# Nanobody recognition of the CutA helix-and-loop face

## The surface the binder covers

The target is CutA, a divalent-cation tolerance protein from Verrucomicrobiota. The binder, a nanobody, covers a face built from two helical stretches and the loops beside them. Val13, Gln14 and Gln17 lie on one helix, with Pro10 and Ser11 in the loop before it. Arg73 and Met74 lie on the other, followed by a loop running through His75, Pro76, Tyr77 and Asn78. Asn50, on a strand, sits at the edge. The surface is mixed: greasy patches at Val13, Met74 and the prolines, with polar side chains and exposed backbone between them.

Everything said here about structure or binding was computed; none of it was measured in a laboratory.

Target sequence: MIQLVLTTFPSSVQARQTARQLVQARLAACGTVLPGAISIYTWNGNLEENRECLLLLKTTTDCVERLQVEIQRMHPYNVPEILSFKADSCFAAYAVWIRQSCTQSEGG

Starting binder sequence: QVQLQESGGGLVQPGGSLRLSCAASGTILRLDGTGWYRQAPGKERELVASINSNGNTVYAESVEGRFTISRDNVKNTLYLQMNSLKPEDTAMYYCRDFKYNSWGQGTQVTVSS

A model of the two together, with the target as the first chain:
């Protein structure tokens, strides 16, 4: 029940702000910000290259829908990359930490 | 096919204000996700502020509380209100449209006594 969510931003400032807000809201246990990415794709018939910043979010299945909605609300792109991956397996102690970090019930 | 034109830069004293404008033309019928960047001499271009289609804004820490990004979709224009300007804000300012990955030519802002 652990999920990895991948999204990309045009700047690290936006990625870091988004990660901070999502972790503070307990919608993700952790947001890993990876600057220096170059995305290569075709857009409107042209081959484009853009500098981007990756954000990798570790969360639970229970949070993933709310997490995706909040990413979309904050994202600078109209059609942002937001990909969710279910973990086939997860180191047990790490999974416990993610679940505890994403719960609202623990008040803590 | 998308053209962005900045205006409103200039020379201002510390503590002064400027309002930058970015007019979009070409195939852009409205501004969705857009932002302002700046580049000081010898430095990399950095995000100053952005606004998305839902009105969500992001500011660099160095400008938060002093700068305000806004958008007029009737005029297809992006604005940056810059208050309490500091010498550190001296830079070439660019607007960027994230949907088309388009940049303007820039407008110079110089803050000096």
């Amino acid at each position: 029940m652990i999920q990895l969510v991948l999204t990309t931003f045009p700047s690290s400032v936006q990625a870091r702000q988004t990660a901070r807000q999502l972790v503070q809201a307990r919608l993700a246990a952790c947001g890993t910000v990876l600057p220096g990415a170059i995305s290569i794709y075709t857009w409107n018939g042209n081959l484009e290259e853009n500098r981007e910043c990756l954000l990798l979010l570790k969360t639970t299945t229970d949070c993933v829908e709310r997490l995706q909605v909040e990413i979309q609300r904050m994202h600078p792109y109209n059609v942002p990359e937001i990909l969710s991956f279910k973990a086939d397996s997860c180191f047990a102690a790490y999974a416990v930490w993610i679940r505890q970090s994403c719960t609202q019930s623990e008040g803590g | 096919q998308v053209q962005l034109q900045e205006s409103g830069g200039g020379l201002v004293q510390p503590g002064g204000s400027l309002r930058l404008s970015c007019a979009a033309s070409g195939t852009i019928l409205r501004l969705d996700g857009t932002g302002w960047y700046r580049q000081a001499p010898g430095k990399e271009r950095e995000l100053v502020a952005s606004i998305n289609s839902n009105g969500n804004t992001v500011y660099a820490e160095s400008v938060e509380g002093r700068f305000t990004i806004s958008r007029d979709n009737v005029k297809n224009t992006l604005y940056l209100q810059m208050n309490s300007l500091k010498p550190e804000d001296t830079a070439m300012y660019y607007c960027r449209d994230f949907k088309y990955n388009s940049w303007g030519q820039g407008t110079q802002v110089t803050v000096s006594s």

Residues are numbered sequentially along each chain, not by an antibody scheme. In the starting model, the binder's CDR2 lay across both helices, while Phe98 in CDR3 packed against Pro10, Pro76 and Tyr77. Asn101, also in CDR3, hydrogen-bonded to Asn50, and the framework residue Leu47 packed on Ser11, Val13 and Gln14.

## CDR2 across the two helices

The first design carried Tyr59Ser, at the end of CDR2. Probably, Tyr59Ser left the binder binding the target far less tightly. Tyr59 had only brushed Val13 and Gln17 on the target, and with serine the model no longer placed the binder with confidence. So small a contact does not explain so large a predicted loss. The starting binder remained the best design so far.

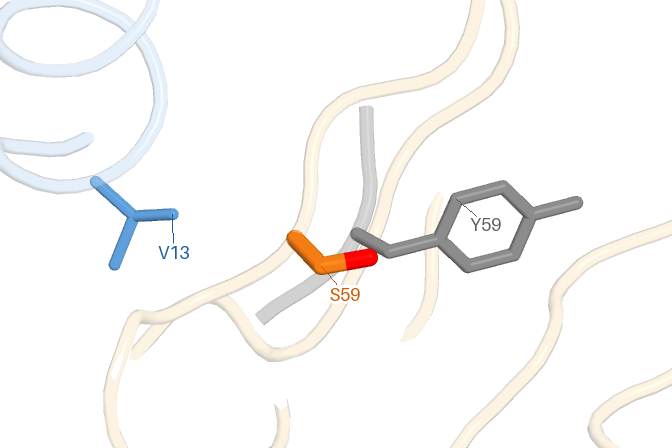
Tyr59Ser near the target's Val13, with the old side chain in gray, the new one in orange and the target in blue. Here and below, any dashes link polar atoms that lie close in one sampled model; the text follows the consensus of the predictions, so the two can differ.

The next mutation, Asn56Val, was also in CDR2. When Asn56Val was applied, contact with the target was expected to strengthen. Asn56 had packed on the target's Met74 and hydrogen-bonded to its backbone; Val56 gave up the hydrogen bond and kept the packing. A plausible reason is that a nonpolar side chain suits nonpolar Met74 better. Asn56Val was carried forward.

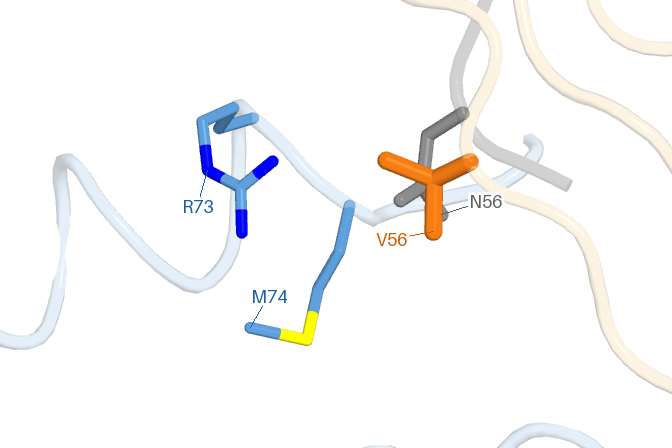
Asn56Val beside the target's Arg73 and Met74.

A four-part design followed: Asn54Leu/Val56Ala/Thr57Leu in CDR2, with Phe98Asn in CDR3. Together, these mutations weakened binding severely in the prediction, and the binder's placement became uncertain. Before the change, Asn54 had hydrogen-bonded to the backbone of Arg73, Val56 had packed on Met74, and Phe98 had covered Pro10, Pro76 and Tyr77; Thr57 had made no steady contact. The set removed polar and nonpolar contacts at once, so the loss cannot be assigned to any one mutation. The best design so far was unchanged.

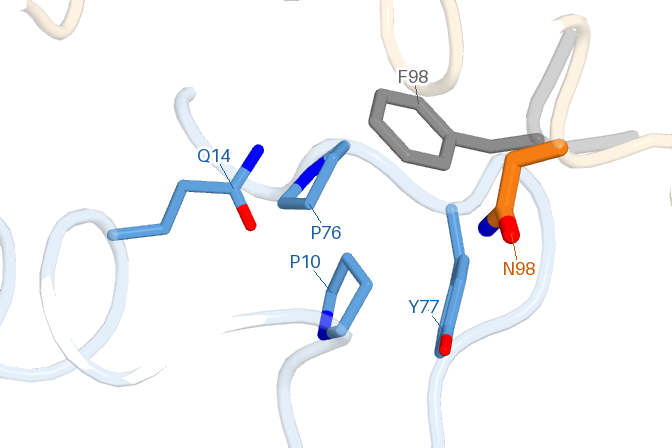
Phe98Asn, laid onto the earlier design's pose, with the target's Pro10, Gln14, Pro76 and Tyr77.

Asn52Pro changed a residue in the middle of CDR2. Probably, Asn52Pro left the binder binding the target much less tightly. The side chain of Asn52 had hydrogen-bonded to the backbone of Arg73, Met74 and His75. Proline's side chain cannot form hydrogen bonds, which probably contributed to the loss of a dependable pose. The mutation was dropped.

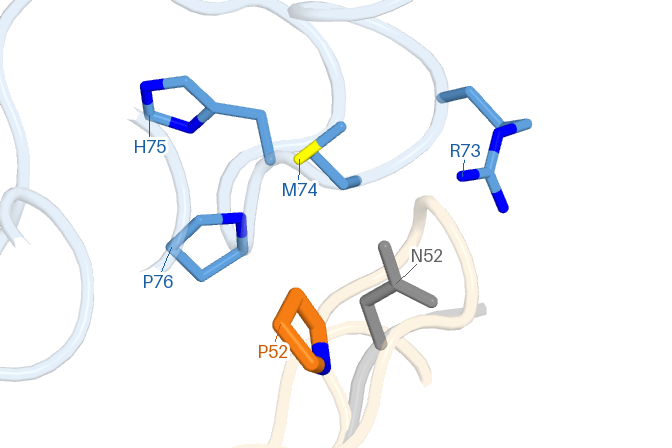
Asn52Pro, laid onto the earlier design's pose, with the target's Arg73, Met74, His75 and Pro76.

Asn52Gln kept the same amide group at that position on a side chain one carbon longer. When Asn52Gln was applied, contact with the target was expected to weaken greatly. Again the model found no placement it could trust, so the fate of the three backbone hydrogen bonds is unclear. The added length may have been enough to spoil the fit. The best design so far kept Asn52.

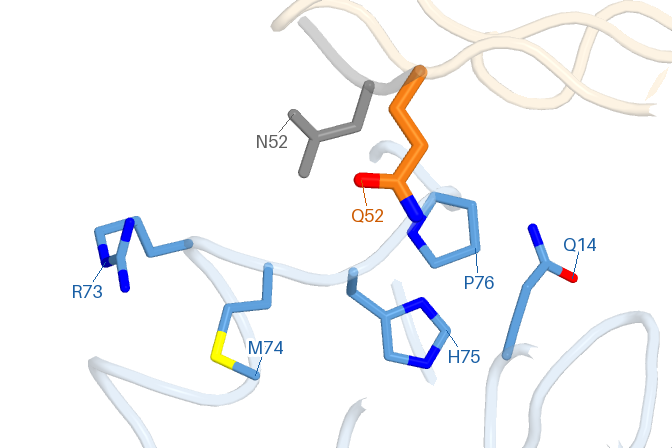
Asn52Gln with the target's Gln14, Arg73, Met74, His75 and Pro76.

## CDR3 at the loops, CDR2 at the helices

Phe98Tyr moved to CDR3 and added a single hydroxyl to the ring. Phe98Tyr improved binding, according to the prediction. Tyr98 still packed on the target's Pro10, Pro76 and Tyr77, and it gained a hydrogen bond to Gln14. The likely benefit is one added polar contact at no cost to the aromatic packing. This became the best design so far.

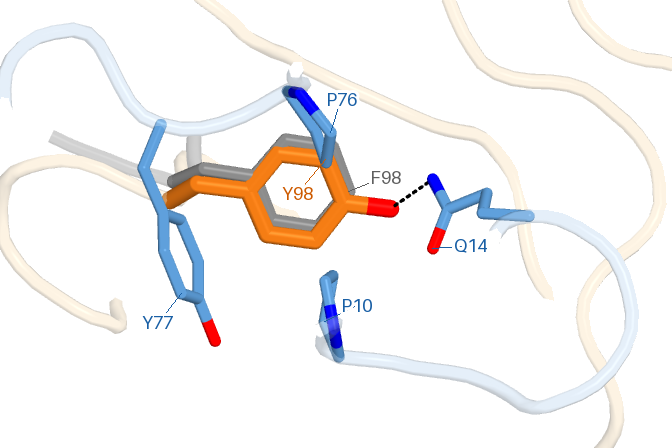
Phe98Tyr with the target's Pro10, Gln14, Pro76 and Tyr77.

Val58Asn returned to CDR2, where residue 58 faces the first helix. Probably, Val58Asn left the binder binding the target about as tightly as before. Val58 had packed on Val13, Gln14 and Gln17; Asn58 packed only on Gln14 but hydrogen-bonded to Gln17. The polar gain may roughly have offset the lost packing. With no predicted advantage, the mutation was not carried forward.

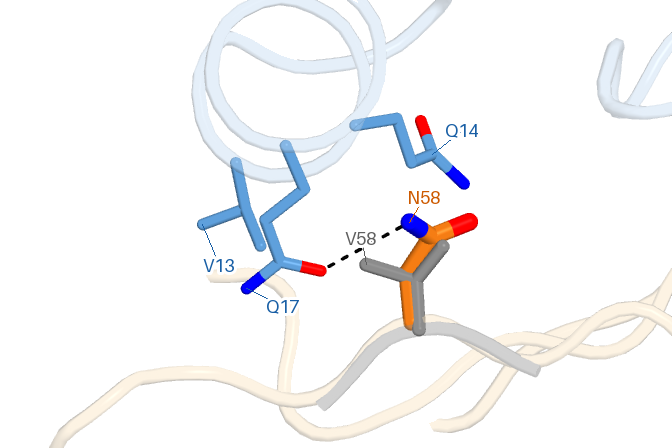
Val58Asn with the target's Val13, Gln14 and Gln17.

Asn52Arg put a long, positively charged side chain in the middle of CDR2. When Asn52Arg was applied, contact with the target was expected to weaken drastically. Asn52 had still been bonded to the backbone of Arg73, Met74 and His75, and the model with arginine gave no reliable view of what replaced those bonds. Arginine's bulk, or its charge close to the target's Arg73, may have been unwelcome. Asn52 stayed.

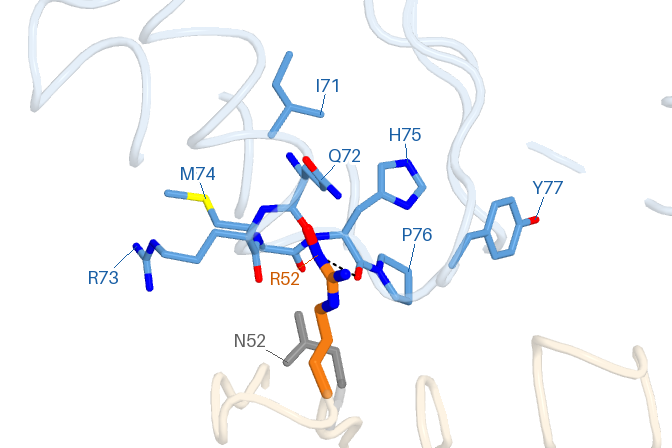
Asn52Arg with the target's Ile71, Gln72, Arg73, Met74, His75, Pro76 and Tyr77.

Tyr98Leu replaced the CDR3 tyrosine with a smaller, nonaromatic side chain. Tyr98Leu weakened binding by a wide margin in the prediction. Leu98 still packed on Pro10, Pro76 and Tyr77 but lost the hydrogen bond to Gln14. That bond is unlikely to be the whole story, since Phe98 had lacked it too; losing the aromatic ring probably mattered as well. Tyr98 was retained.

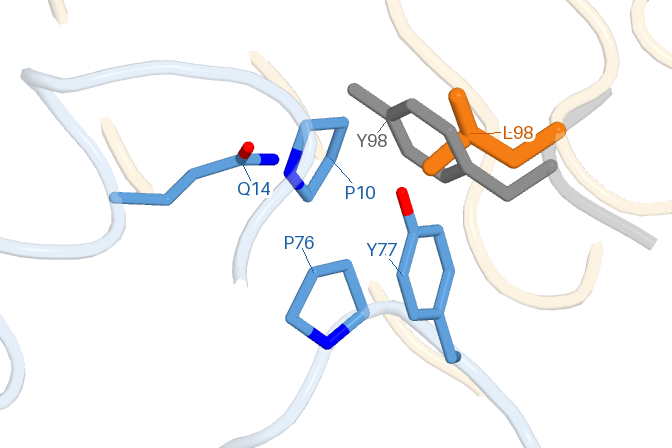
Tyr98Leu with the target's Pro10, Gln14, Pro76 and Tyr77.

Val56Ala trimmed the CDR2 side chain over the second helix. Probably, Val56Ala left the binder binding the target far less tightly. Val56 had packed on Arg73 and Met74, whereas Ala56 made no steady contact with the target. Alanine is likely too small to fill the space. The best design so far kept valine.

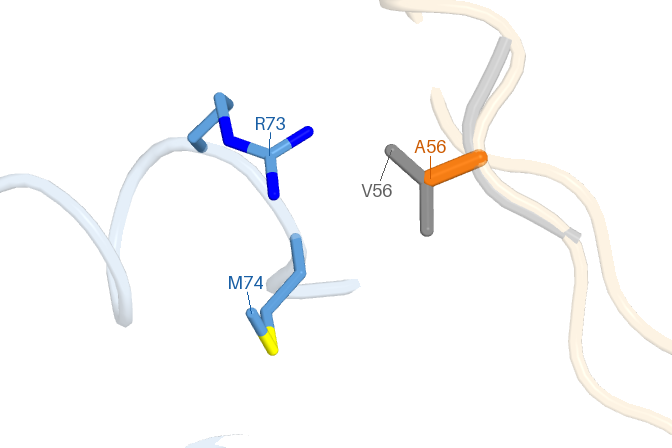
Val56Ala with the target's Arg73 and Met74.

## CDR1 joins at the Pro76 loop

Gly33Leu introduced a bulky nonpolar side chain in CDR1. When Gly33Leu was applied, contact with the target was expected to weaken sharply. Gly33 had grazed Pro76 and Asn78; Leu33 packed on Asn78. More contact therefore came with a worse prediction, perhaps because a greasy side chain is a poor partner for polar Asn78. Glycine remained.

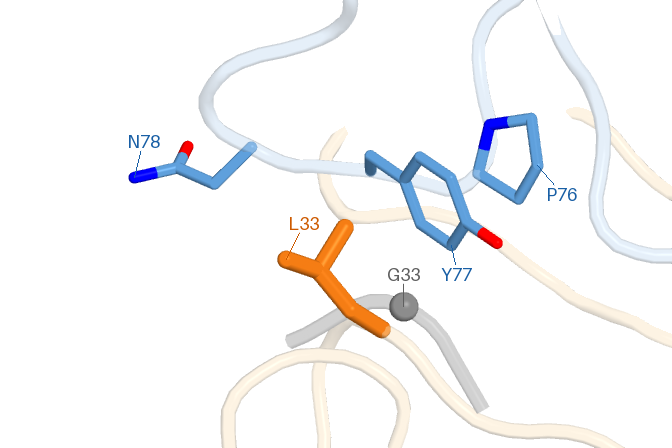
Gly33Leu with the target's Pro76, Tyr77 and Asn78.

The next design combined Asn52Tyr/Asn54Tyr in CDR2 with Tyr98Arg/Asn101Leu in CDR3. Together, these mutations weakened binding heavily in the prediction, and the pose was no longer dependable. All four original residues had made hydrogen bonds: Asn52 and Asn54 to the backbone of the second helix and the loop after it, Tyr98 to Gln14, and Asn101 to Asn50. Tyr98 had also packed on the proline loops. The contributions cannot be separated, and the whole set was dropped.

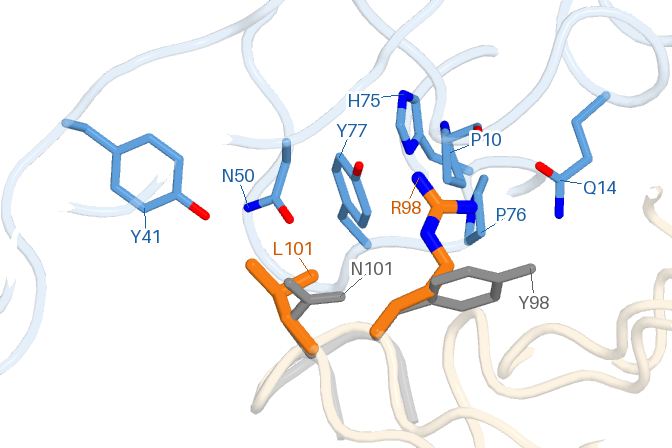
Tyr98Arg and Asn101Leu, laid onto the earlier design's pose, with the target's Pro10, Gln14, Tyr41, Asn50, His75, Pro76 and Tyr77.

Another combined design carried Gly33Asn in CDR1, Val56Tyr/Thr57Ile in CDR2 and Lys99Asp in CDR3. Probably, this combination left the binder binding the target more tightly. Asn33 packed on Pro76, and Tyr56 packed on Met74, although the contact with Arg73 was gone. Ile57 lost Thr57's faint touch on Gln17, and Asp99 only skimmed Trp43 and Asn78. Asn52 also lost its hydrogen bond to the backbone of Met74. The new packing by Asn33 may have helped, but no single mutation can take the credit. All four were carried forward.

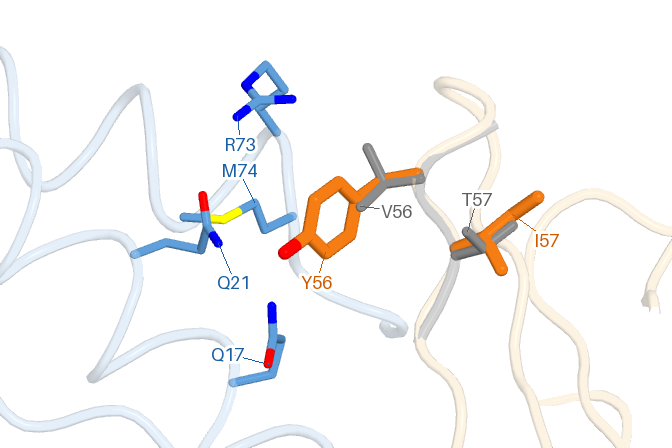
Val56Tyr and Thr57Ile with the target's Gln17, Gln21, Arg73 and Met74.

## Around Met74 and the neighbouring loop

Tyr56Met tested a flexible, nonaromatic side chain on the new background. When Tyr56Met was applied, contact with the target was expected to weaken. Met56 still packed on Met74, Asn52 regained its hydrogen bond to that residue's backbone, and the binder's own backbone at Ile57 bonded to Gln17. These gains do not explain the decline; losing tyrosine's aromatic ring may be part of it. Tyr56 stayed.

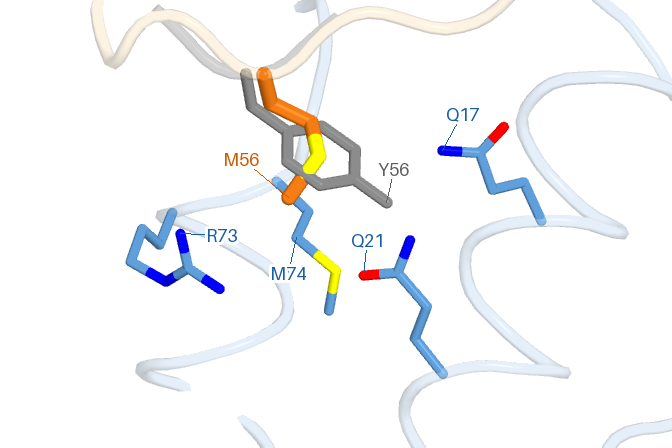
Tyr56Met with the target's Gln17, Gln21, Arg73 and Met74.

A further set joined Ser50Arg/Tyr56Trp in CDR2 to Tyr98Leu/Asn101Tyr in CDR3. Together, these mutations weakened binding very strongly in the prediction, leaving no trustworthy pose. Ser50 had hydrogen-bonded to Gln14, Tyr56 had packed on Met74, Tyr98 had held the proline loops and Gln14, and Asn101 had bonded to Asn50. Tyr98Leu had already been predicted harmful alone, so this result says little about the other three. The best design so far was unchanged.

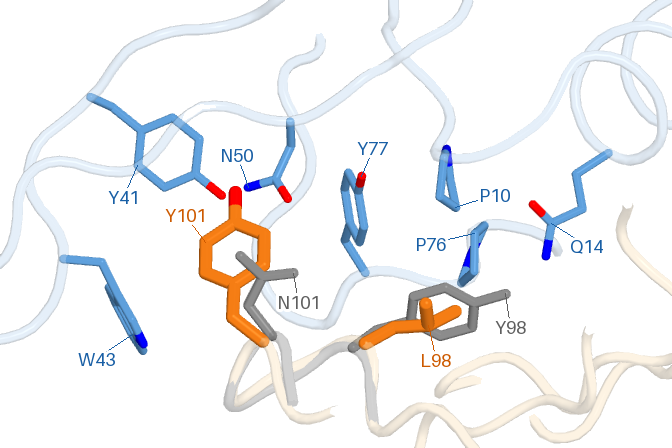
Asn101Tyr and Tyr98Leu, laid onto the earlier design's pose, with the target's Pro10, Gln14, Tyr41, Trp43, Asn50, Pro76 and Tyr77.

Asn52Arg was then tried again, now beside Asn33 and Tyr56. Probably, Asn52Arg left the binder binding the target far less tightly here too. This time the contacts were visible: Arg52 hydrogen-bonded to the backbone of Gln72 and His75, where Asn52 had reached that of Arg73 and His75. Tyr56 gained contact with Gln21, but Asn33 lost its packing on Pro76. Arginine's larger size may have disturbed its neighbours. Asn52 was kept.

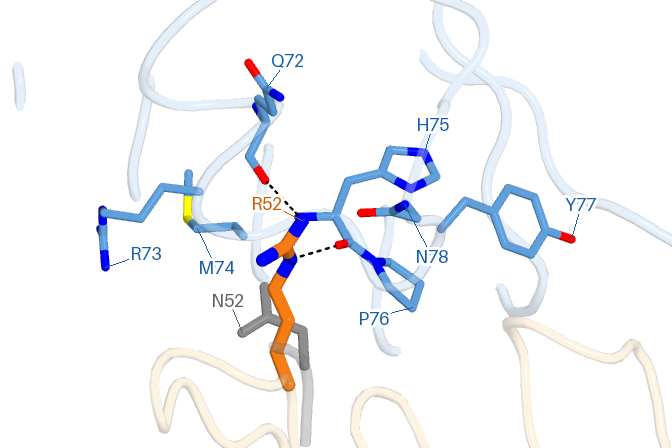
Asn52Arg with the target's Gln72, Arg73, Met74, His75, Pro76, Tyr77 and Asn78.

The best design overall was therefore the one that added Gly33Asn/Val56Tyr/Thr57Ile/Lys99Asp to the earlier Phe98Tyr. It was predicted to bind far better than the starting binder.

Final binder sequence: QVQLQESGGGLVQPGGSLRLSCAASGTILRLDNTGWYRQAPGKERELVASINSNGYIVYAESVEGRFTISRDNVKNTLYLQMNSLKPEDTAMYYCRDYDYNSWGQGTQVTVSS

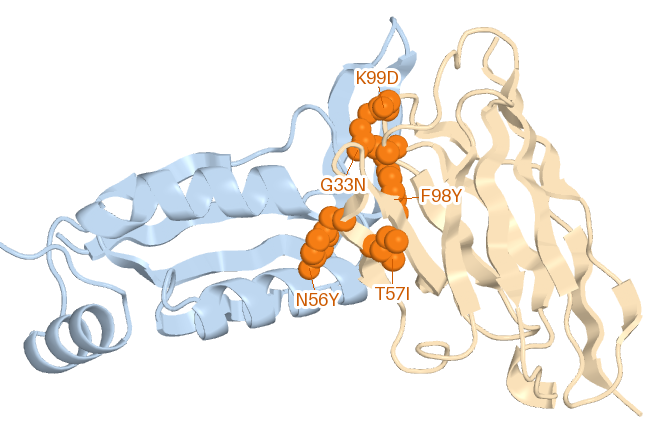
The whole final complex, with the target in pale blue, the binder in pale orange and the side chains that differ from the start as orange spheres.

## What this face of CutA wants from a binder

The predictions favor a compact polar side chain at position 52, bonding to the backbone around Arg73 and His75. Asparagine did this; proline, glutamine and arginine all fared far worse alone. Asn54 makes a similar bond to Arg73, but it was changed only within larger sets, so its importance is less certain.

At position 98, they favor an aromatic side chain against Pro10, Pro76 and Tyr77, ideally tyrosine, which also reaches Gln14. Leucine is best avoided.

Position 56 needs enough nonpolar surface to cover Met74. Valine surpassed asparagine, alanine was too small, and tyrosine surpassed methionine. Tyrosine's edge over valine is unproven, because it arrived with other mutations.

Position 58 tolerates either valine or asparagine. At position 33, leucine is disfavored, while asparagine appeared only in a successful combination. Tyr59 seems worth keeping, although its contacts do not show why.

Ser50 and Asn101 supply polar contacts to Gln14 and Asn50, and Glu44 forms a salt bridge with Arg51 in the final model. Keeping them is sensible, but none was tested alone. The broader lesson is to match polar groups to exposed backbone and nonpolar or aromatic ones to Met74 and the prolines, and not to judge a mutation by its number of contacts.